Client: My target is an ester cyclase from the Terrabacteria group: MAQASDQGRGTVDHAATMRNTYELINAGDIDGFGDLLAADFVEHQGGPGYPPTKEGTLDFFRDLAGAFPDWHMAVQDLIAGSDKTVARVRVTGTQRGEFIGIPPTGGSADVELIDIMRFDSAGLVCEHWGVADMLRLMQQLGVMPAAAPA

The starting design is a 69-residue minibinder: GPEYEELQRLLGELSEDESREVLDLLIAALAPYVAAKAAGRPKAEQRRLQRKGYYAAIRLLRRIIRAKQ

Predicted structure:
Amino acid sequence: MAQASDQGRGTVDHAATMRNTYELINAGDIDGFGDLLAADFVEHQGGPGYPPTKEGTLDFFRDLAGAFPDWHMAVQDLIAGSDKTVARVRVTGTQRGEFIGIPPTGGSADVELIDIMRFDSAGLVCEHWGVADMLRLMQQLGVMPAAAPA
Amino acid sequence: GPEYEELQRLLGELSEDESREVLDLLIAALAPYVAAKAAGRPKAEQRRLQRKGYYAAIRLLRRIIRAKQ
Repeated sequence: MAQASDQGRGTVDHAATMRNTYELINAGDIDGFGDLLAADFVEHQGGPGYPPTKEGTLDFFRDLAGAFPDWHMAVQDLIAGSDKTVARVRVTGTQRGEFIGIPPTGGSADVELIDIMRFDSAGLVCEHWGVADMLRLMQQLGVMPAAAPA
Repeated sequence: GPEYEELQRLLGELSEDESREVLDLLIAALAPYVAAKAAGRPKAEQRRLQRKGYYAAIRLLRRIIRAKQ
């Protein structure tokens, strides 16, 4: 019956929760995504103009879903530790609405980002760190020029 | 708007490092507009904040371009 260790079970649960955050965002179910976040959730790389809180993060993803109706986050790698998970994520979408003050471009994004999540004892996401190449994104959208060849 | 179109025209003159600098400033300068829009602030306030953000980026762009001449 008790064949898996609590540590192994907890790690698997965290990986599953992280995957579910992306699935909920991809489905446009931002309230459902919010149910996976702790009330005291802290965002360390929040979007400009959004508070680094649970509510600010939900507002960011609502605005993102409006700006990129086809926004999609595909997990490429996932590494789970005892209280943290790390994912390499491929992100695609076409900008059809305003995004962080940038008018709709009609351009298409295809970039990778790295997400790190920390989980509390209840299994909720309580902290997030993220890294994205914003210049690359803006070049793909046509906001910024492509780099000159070397 | 016309401020955004001017910004795009000037952006075409930058190196990659200069583009990162201007993009970082533009994003930071637009943050108050993004917050005001999310909070449902009066449209006139939103427009003022948006213009302020674009003009901050345009001023930096013009300084960089002049320094290259």

What does the site look like?

Consultant: The binder's second helix lies across a hydrophobic target patch around Met134, Leu135, Met138 and Met144, and reaches two target loops, Pro48 to Tyr50 and Glu98 to Pro103. The first and third helices add flanking contacts. All structures and outcomes here are computed predictions, untested by experiment.

Client: Binder Ile27 touches target Pro48, and binder Val34 touches target Gly49, Tyr50 and Ile100. Real talk, is Ile27 to Arg with Val34 to Leu bad news?

Consultant: Yes, predicted binding suffers badly. No reliable bound arrangement emerges, so the start remains the incumbent, our best so far. A charge in nonpolar surroundings, crowding at position 34, or both could be responsible.

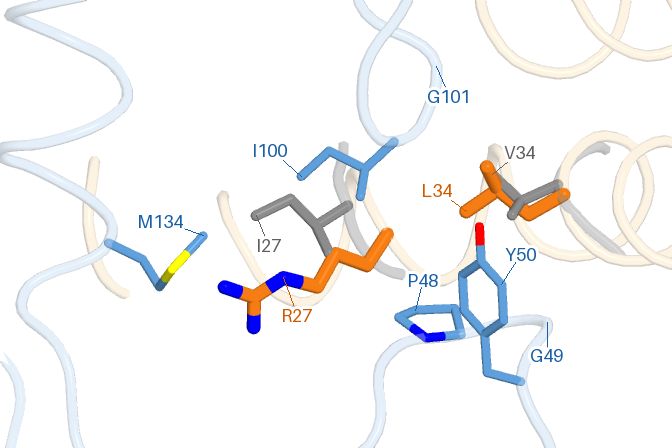
Ile27 to Arg and Val34 to Leu near target Pro48, Tyr50 and Ile100, with old side chains gray, new ones orange and target residues blue. Throughout, dashed lines are the polar contacts of just the one model drawn; the discussion ignores those that don't recur across predictions.

Client: Binder Arg20 salt-bridges target Asp133 and touches Leu135, while binder Tyr33 hydrogen-bonds to target Glu98. Should we expect improvement from Arg20 to Met plus Tyr33 to Asn?

Consultant: No, expect no meaningful change, and the incumbent stays. Met20 still meets Leu135, but Asn33 only grazes its loop, and the salt bridges from binder positions 20 and 37 disappear. New hydrogen bonds from binder Gln50 to target Glu98 and Gly101 may compensate.

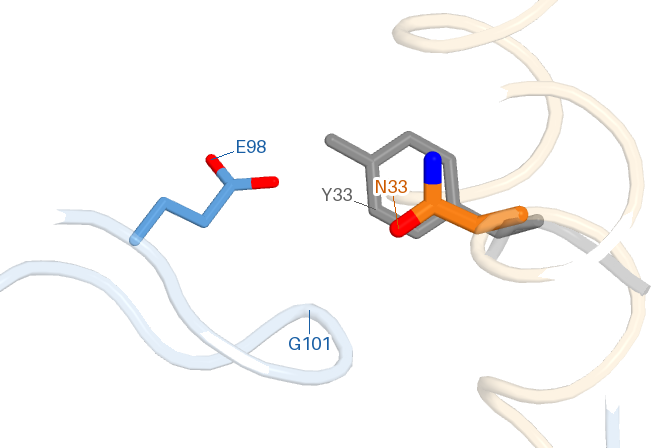
Tyr33 to Asn beside target Glu98 and Gly101.

Client: Any penalty from Arg20 to Gln, at that Asp133 salt bridge, together with Leu30 to Phe, where the leucine rests on target Gly101?

Consultant: Yes, a large predicted penalty, with no convincing placement of the binder. Since Arg20 is replaceable in the previous candidate, I suspect Phe30, though the pair doesn't isolate it.

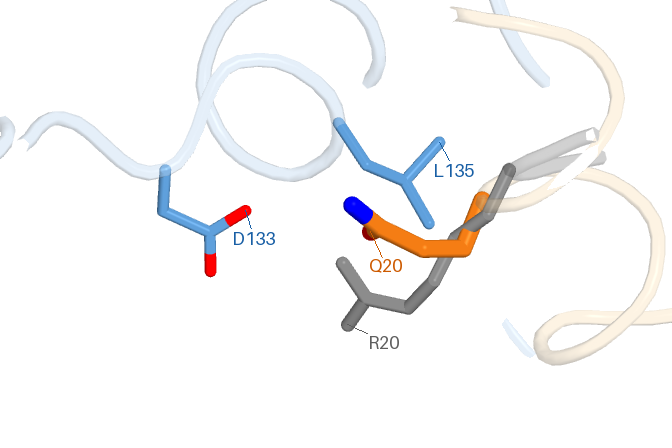
Arg20 to Gln near target Asp133 and Leu135, overlaid on the incumbent's pose.

Client: Is Leu30 to Asp alone, at the same Gly101 contact, bad news?

Consultant: Yes, modelled binding suffers severely, and the complex is uncertain. Glycine has no side chain, so leucine probably fits snugly against the target backbone, where burying a carboxylate would be costly.

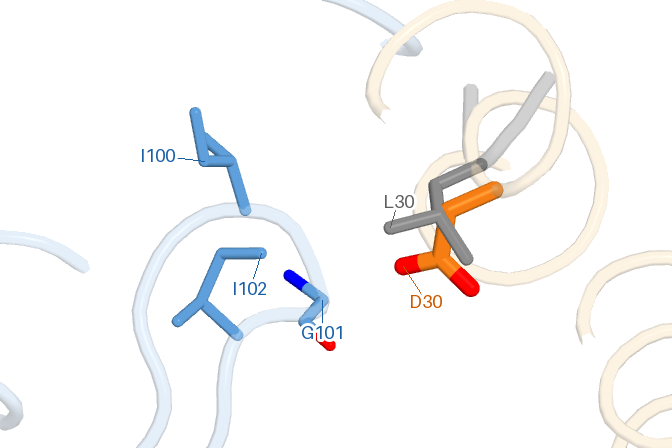
Leu30 to Asp near target Ile100, Gly101 and Ile102, overlaid on the incumbent's pose.

Client: Binder Ser19 touches target Leu135. Would Ser19 to Thr, with Leu30 to Tyr over Gly101, improve things?

Consultant: No, expect a steep decline. There is no dependable structure to interpret, but an aromatic ring may be too bulky at position 30. Thr19 could also contribute.

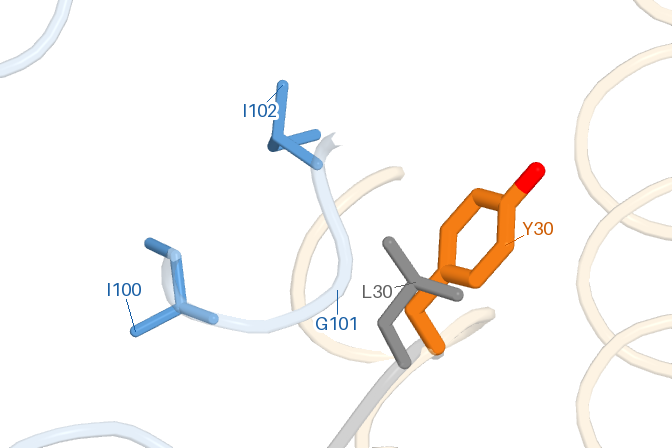
Leu30 to Tyr by target Ile100 to Ile102, superimposed on the incumbent's pose.

Client: Binder Tyr54 hydrogen-bonds to the backbone of Gly101, Leu30's partner. Any penalty from Leu30 to Asn with Tyr54 to His?

Consultant: Yes, a heavy one is predicted, again without a trustworthy complex. Every candidate replacing Leu30 fares far worse, suggesting that both its shape and its nonpolar character matter. The start is still the incumbent.

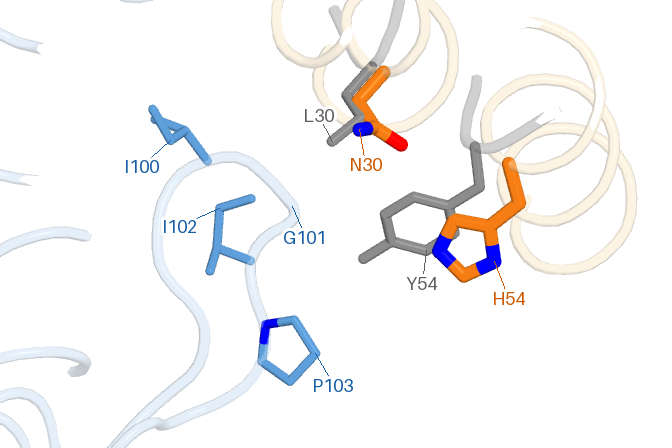
Leu30 to Asn and Tyr54 to His near target Ile100 to Pro103, overlaid on the incumbent's pose.

Client: Binder Ala38, on the second helix, has no stable target contact. Is Ala38 to Arg bad news?

Consultant: No, good news: predicted binding rises, and this becomes the incumbent. Arg38 salt-bridges target Asp59, lies against Tyr50 and hydrogen-bonds to the Gly49 backbone. Its length and charge apparently engage partners beyond alanine's reach.

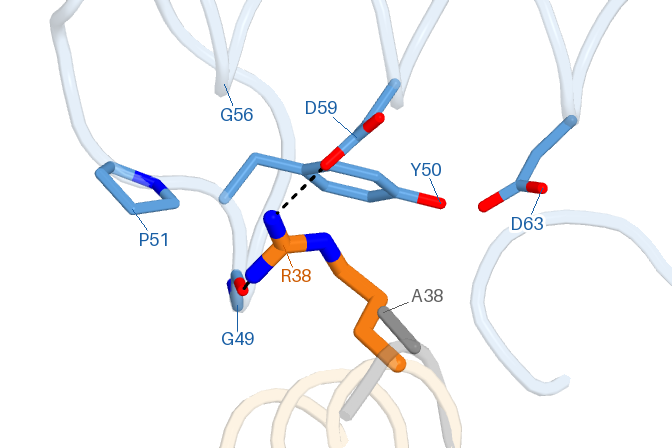
Ala38 to Arg with target Gly49, Tyr50 and Asp59.

Client: Should we expect improvement from Tyr54 to Val, at the hydrogen bond to target Gly101?

Consultant: No, expect about the same, so Tyr54 stays. Valine makes no lasting contact, and binder Glu16 loses touch with target Leu135. That hydrogen bond seems dispensable, which points further toward Asn30 as the problem in the earlier pair.

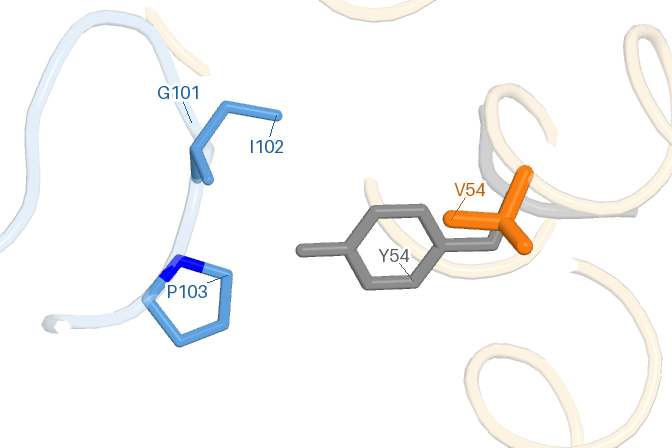
Tyr54 to Val near target Gly101, Ile102 and Pro103.

Client: On the first helix, binder Gln8 hydrogen-bonds to the backbone of target Gly142. Any penalty from Gln8 to Ser?

Consultant: None predicted, and no bonus either, so it isn't kept. Serine loses the contact, but such a bond may be worth little when water can substitute.

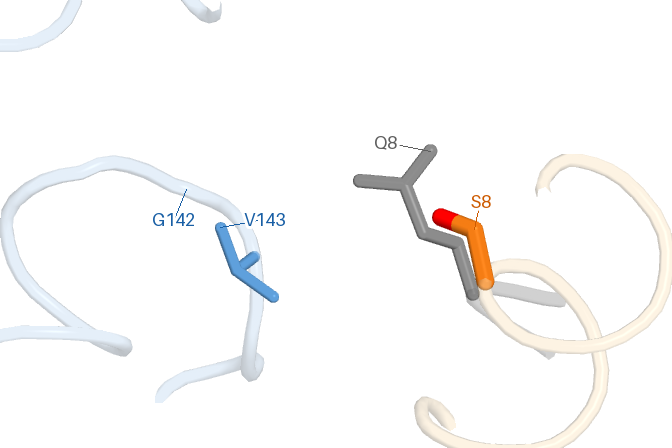
Gln8 to Ser beside target Gly142 and Val143.

Client: Is Ile27 to Met, against target Pro48, bad news?

Consultant: No, the prediction is neutral, and the incumbent holds. Methionine also meets Pro48, apparently doing the same nonpolar job.

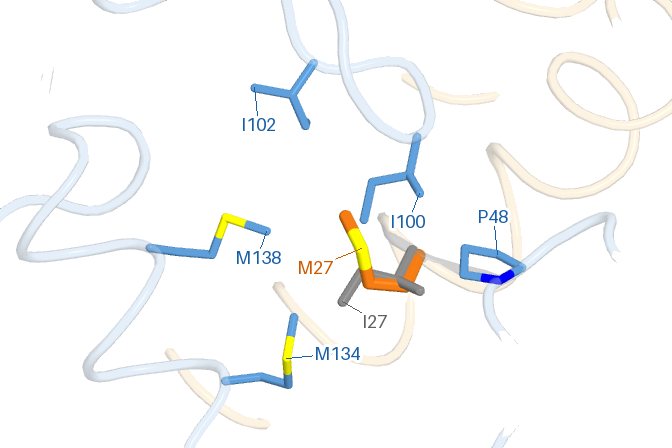
Ile27 to Met near target Pro48, Ile100 and Met138.

Client: Would Ile27 to Trp, at that same proline, improve the binder?

Consultant: No, expect no real change, so Ile27 remains. Tryptophan keeps Pro48 and adds target Ile100, Ile102 and Met138, while contacts shift elsewhere. Why the extra packing brings no benefit is unclear.

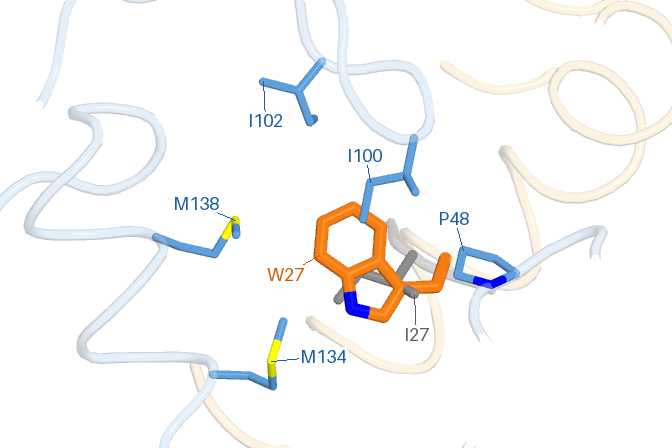
Ile27 to Trp among target Pro48, Ile100, Ile102 and Met138.

Client: In the incumbent, Val34 nestles against target Pro48, Gly49, Tyr50 and Ile100. Any penalty from Val34 to Leu alone?

Consultant: Yes, a predicted penalty. Leucine loses Gly49 and Tyr50, and binder Leu11 loses target Pro145. Compact valine probably fits better between the loops. The decline is milder than when paired with Arg27, hinting that the arginine also hurts, although the backgrounds differ.

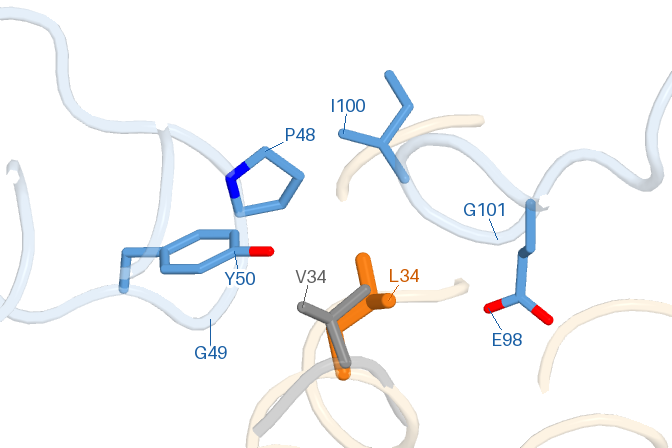
Val34 to Leu near target Pro48, Gly49, Tyr50 and Ile100.

Client: Binder Leu23 sits on target Met134, Leu135, Met138 and Met144, while binder Ala35 just brushes target Gly49. Is Leu23 to Met with Ala35 to Gln bad news?

Consultant: Yes, computed binding suffers, and neither is kept. Met23 retains the same partners and Gln35 rests on Gly49, so the contacts don't explain the decline or show which mutation causes it.

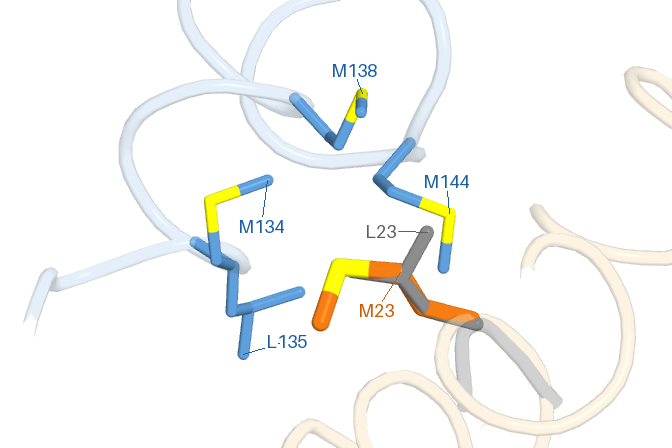
Leu23 to Met against target Met134, Leu135, Met138 and Met144.

Client: Binder Leu11, on the first helix, touches target Met144 and Pro145. Should we expect improvement from Leu11 to Phe?

Consultant: Yes, improvement is expected, and Phe11 joins Arg38 in the incumbent. It keeps Met144 but not Pro145, and binder Gln8 gains target Val143. The ring may suit methionine's polarizable side chain well enough to outweigh two other losses, binder Ser19's contact with target Leu135 and binder Arg20's salt bridge.

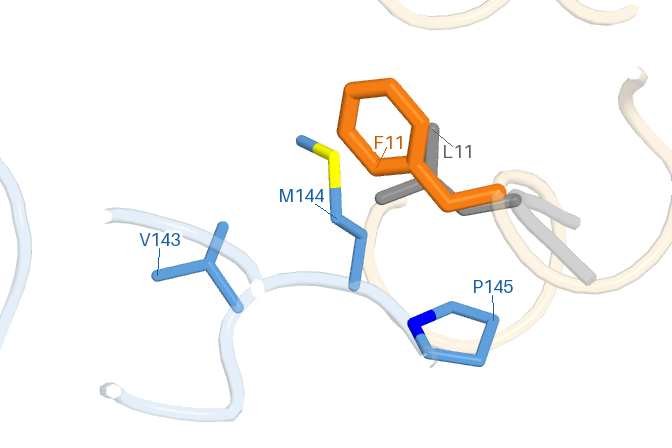
Leu11 to Phe beside target Val143, Met144 and Pro145.

Client: Any penalty from Ala44 to Glu, at a third-helix position with no regular target partner?

Consultant: Neither penalty nor bonus is predicted, so we leave it out. Glutamate doesn't engage the target either, which likely explains the indifference.

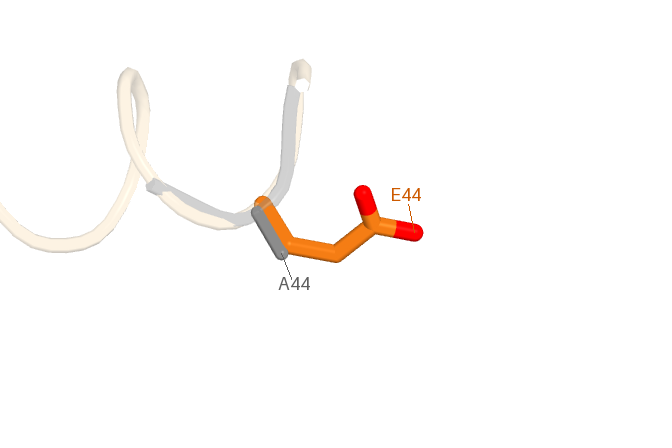
Ala44 to Glu, with no target residue near enough to draw.

Client: Binder Tyr4 leans on target Pro103. Real talk, is Tyr4 to Phe bad news?

Consultant: No, good news: modelled binding rises, and Phe4 is carried forward. It contacts target Ile102 and Val143 as well as Pro103. Without the hydroxyl, the ring can probably settle further among these nonpolar residues.

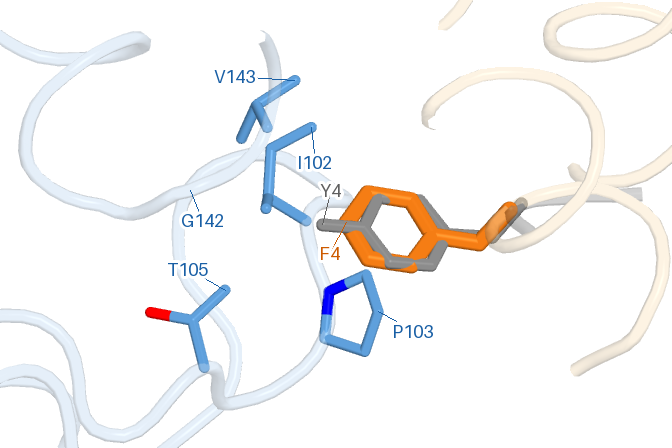
Tyr4 to Phe near target Ile102, Pro103 and Val143.

Client: Neither the binder's terminal Gly1 nor its third-helix Leu61 consistently touches the target. Would Gly1 to Met with Leu61 to Ala improve it?

Consultant: Yes, expect improvement, and both enter the incumbent. Met1 reaches target Pro103, while Ala61 stays off the interface. Binder Gln50 gains a hydrogen bond to the target's Gly101 backbone, and binder Ala35 and Lys37 lose some packing. Covering the proline may help, but neither mutation can take the credit alone.

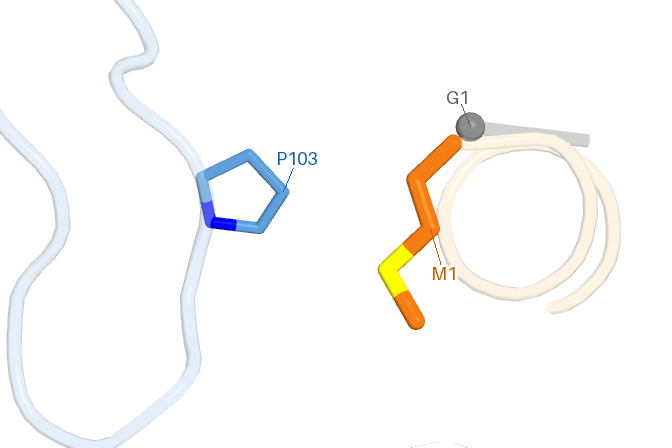
Gly1 to Met beside target Pro103.

Client: Any penalty from Leu23 to Arg, where leucine meets the target's methionine-rich patch?

Consultant: Yes, a penalty is predicted, so Leu23 stays. Arginine keeps target Met138 and Met144 but loses Met134 and Leu135. This patch probably prefers leucine's shape and lack of charge.

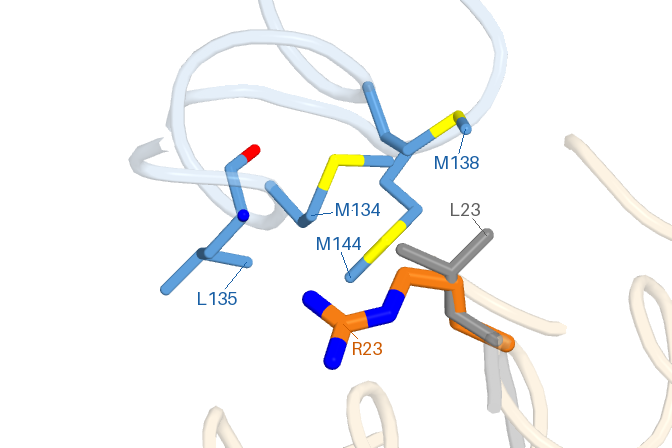
Leu23 to Arg near target Met134, Leu135, Met138 and Met144.

Client: Binder Glu13, on the first helix, makes no persistent target contact. Is Glu13 to Tyr bad news?

Consultant: No, it's neutral news for predicted binding, and the incumbent stands. Tyrosine finds no partner either, presumably being too far from the target.

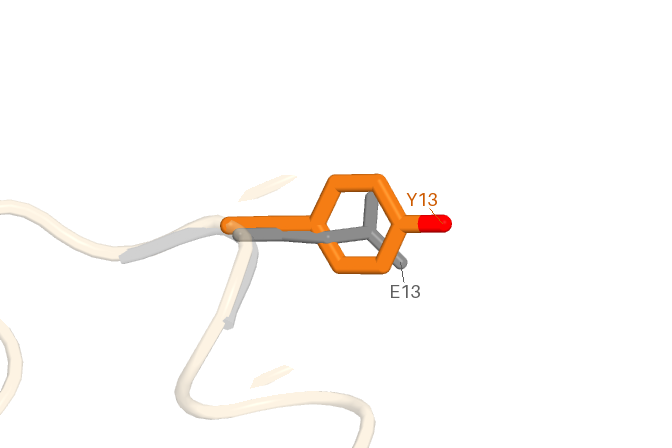
Glu13 to Tyr, with no target residue close enough to show.

Client: Which candidate is best overall?

Consultant: The one combining Gly1 to Met, Tyr4 to Phe, Leu11 to Phe, Ala38 to Arg and Leu61 to Ala. It ranks far above the start in the predictions, with a confidently modelled interface: MPEFEELQRLFGELSEDESREVLDLLIAALAPYVAAKRAGRPKAEQRRLQRKGYYAAIRLARRIIRAKQ

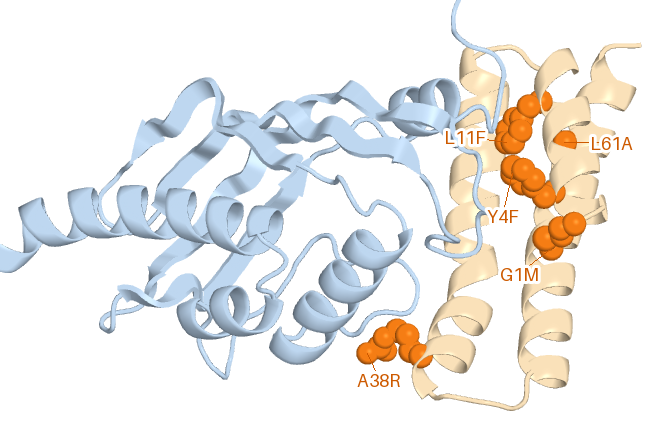
The final complex, with the target pale blue, the binder pale orange and side chains that differ from the start as orange spheres.

Client: So what does this target want from a binder?

Consultant: The predictions favor a closely fitted, nonpolar face on the binder's second helix: Leu23 on the target's methionine-rich patch, Leu30 against target Gly101, and compact Val34 between the loops. Binder position 27 is more forgiving, accepting isoleucine, methionine or tryptophan.

Around that core, they favor binder Arg38 reaching target Asp59, Phe4 by target Pro103 and Val143, and Phe11 on target Met144. Binder Met1 and Ala61 are supported only as a pair. The polar contacts of binder Gln8, Arg20, Tyr33 and Tyr54 look negotiable, and the mutations away from the interface at 13 and 44 bring nothing.

They argue most strongly against replacing Leu30 with aspartate, and probably with asparagine or an aromatic residue too. Also avoid arginine at 23 and leucine at 34, and be wary of a charge at 27.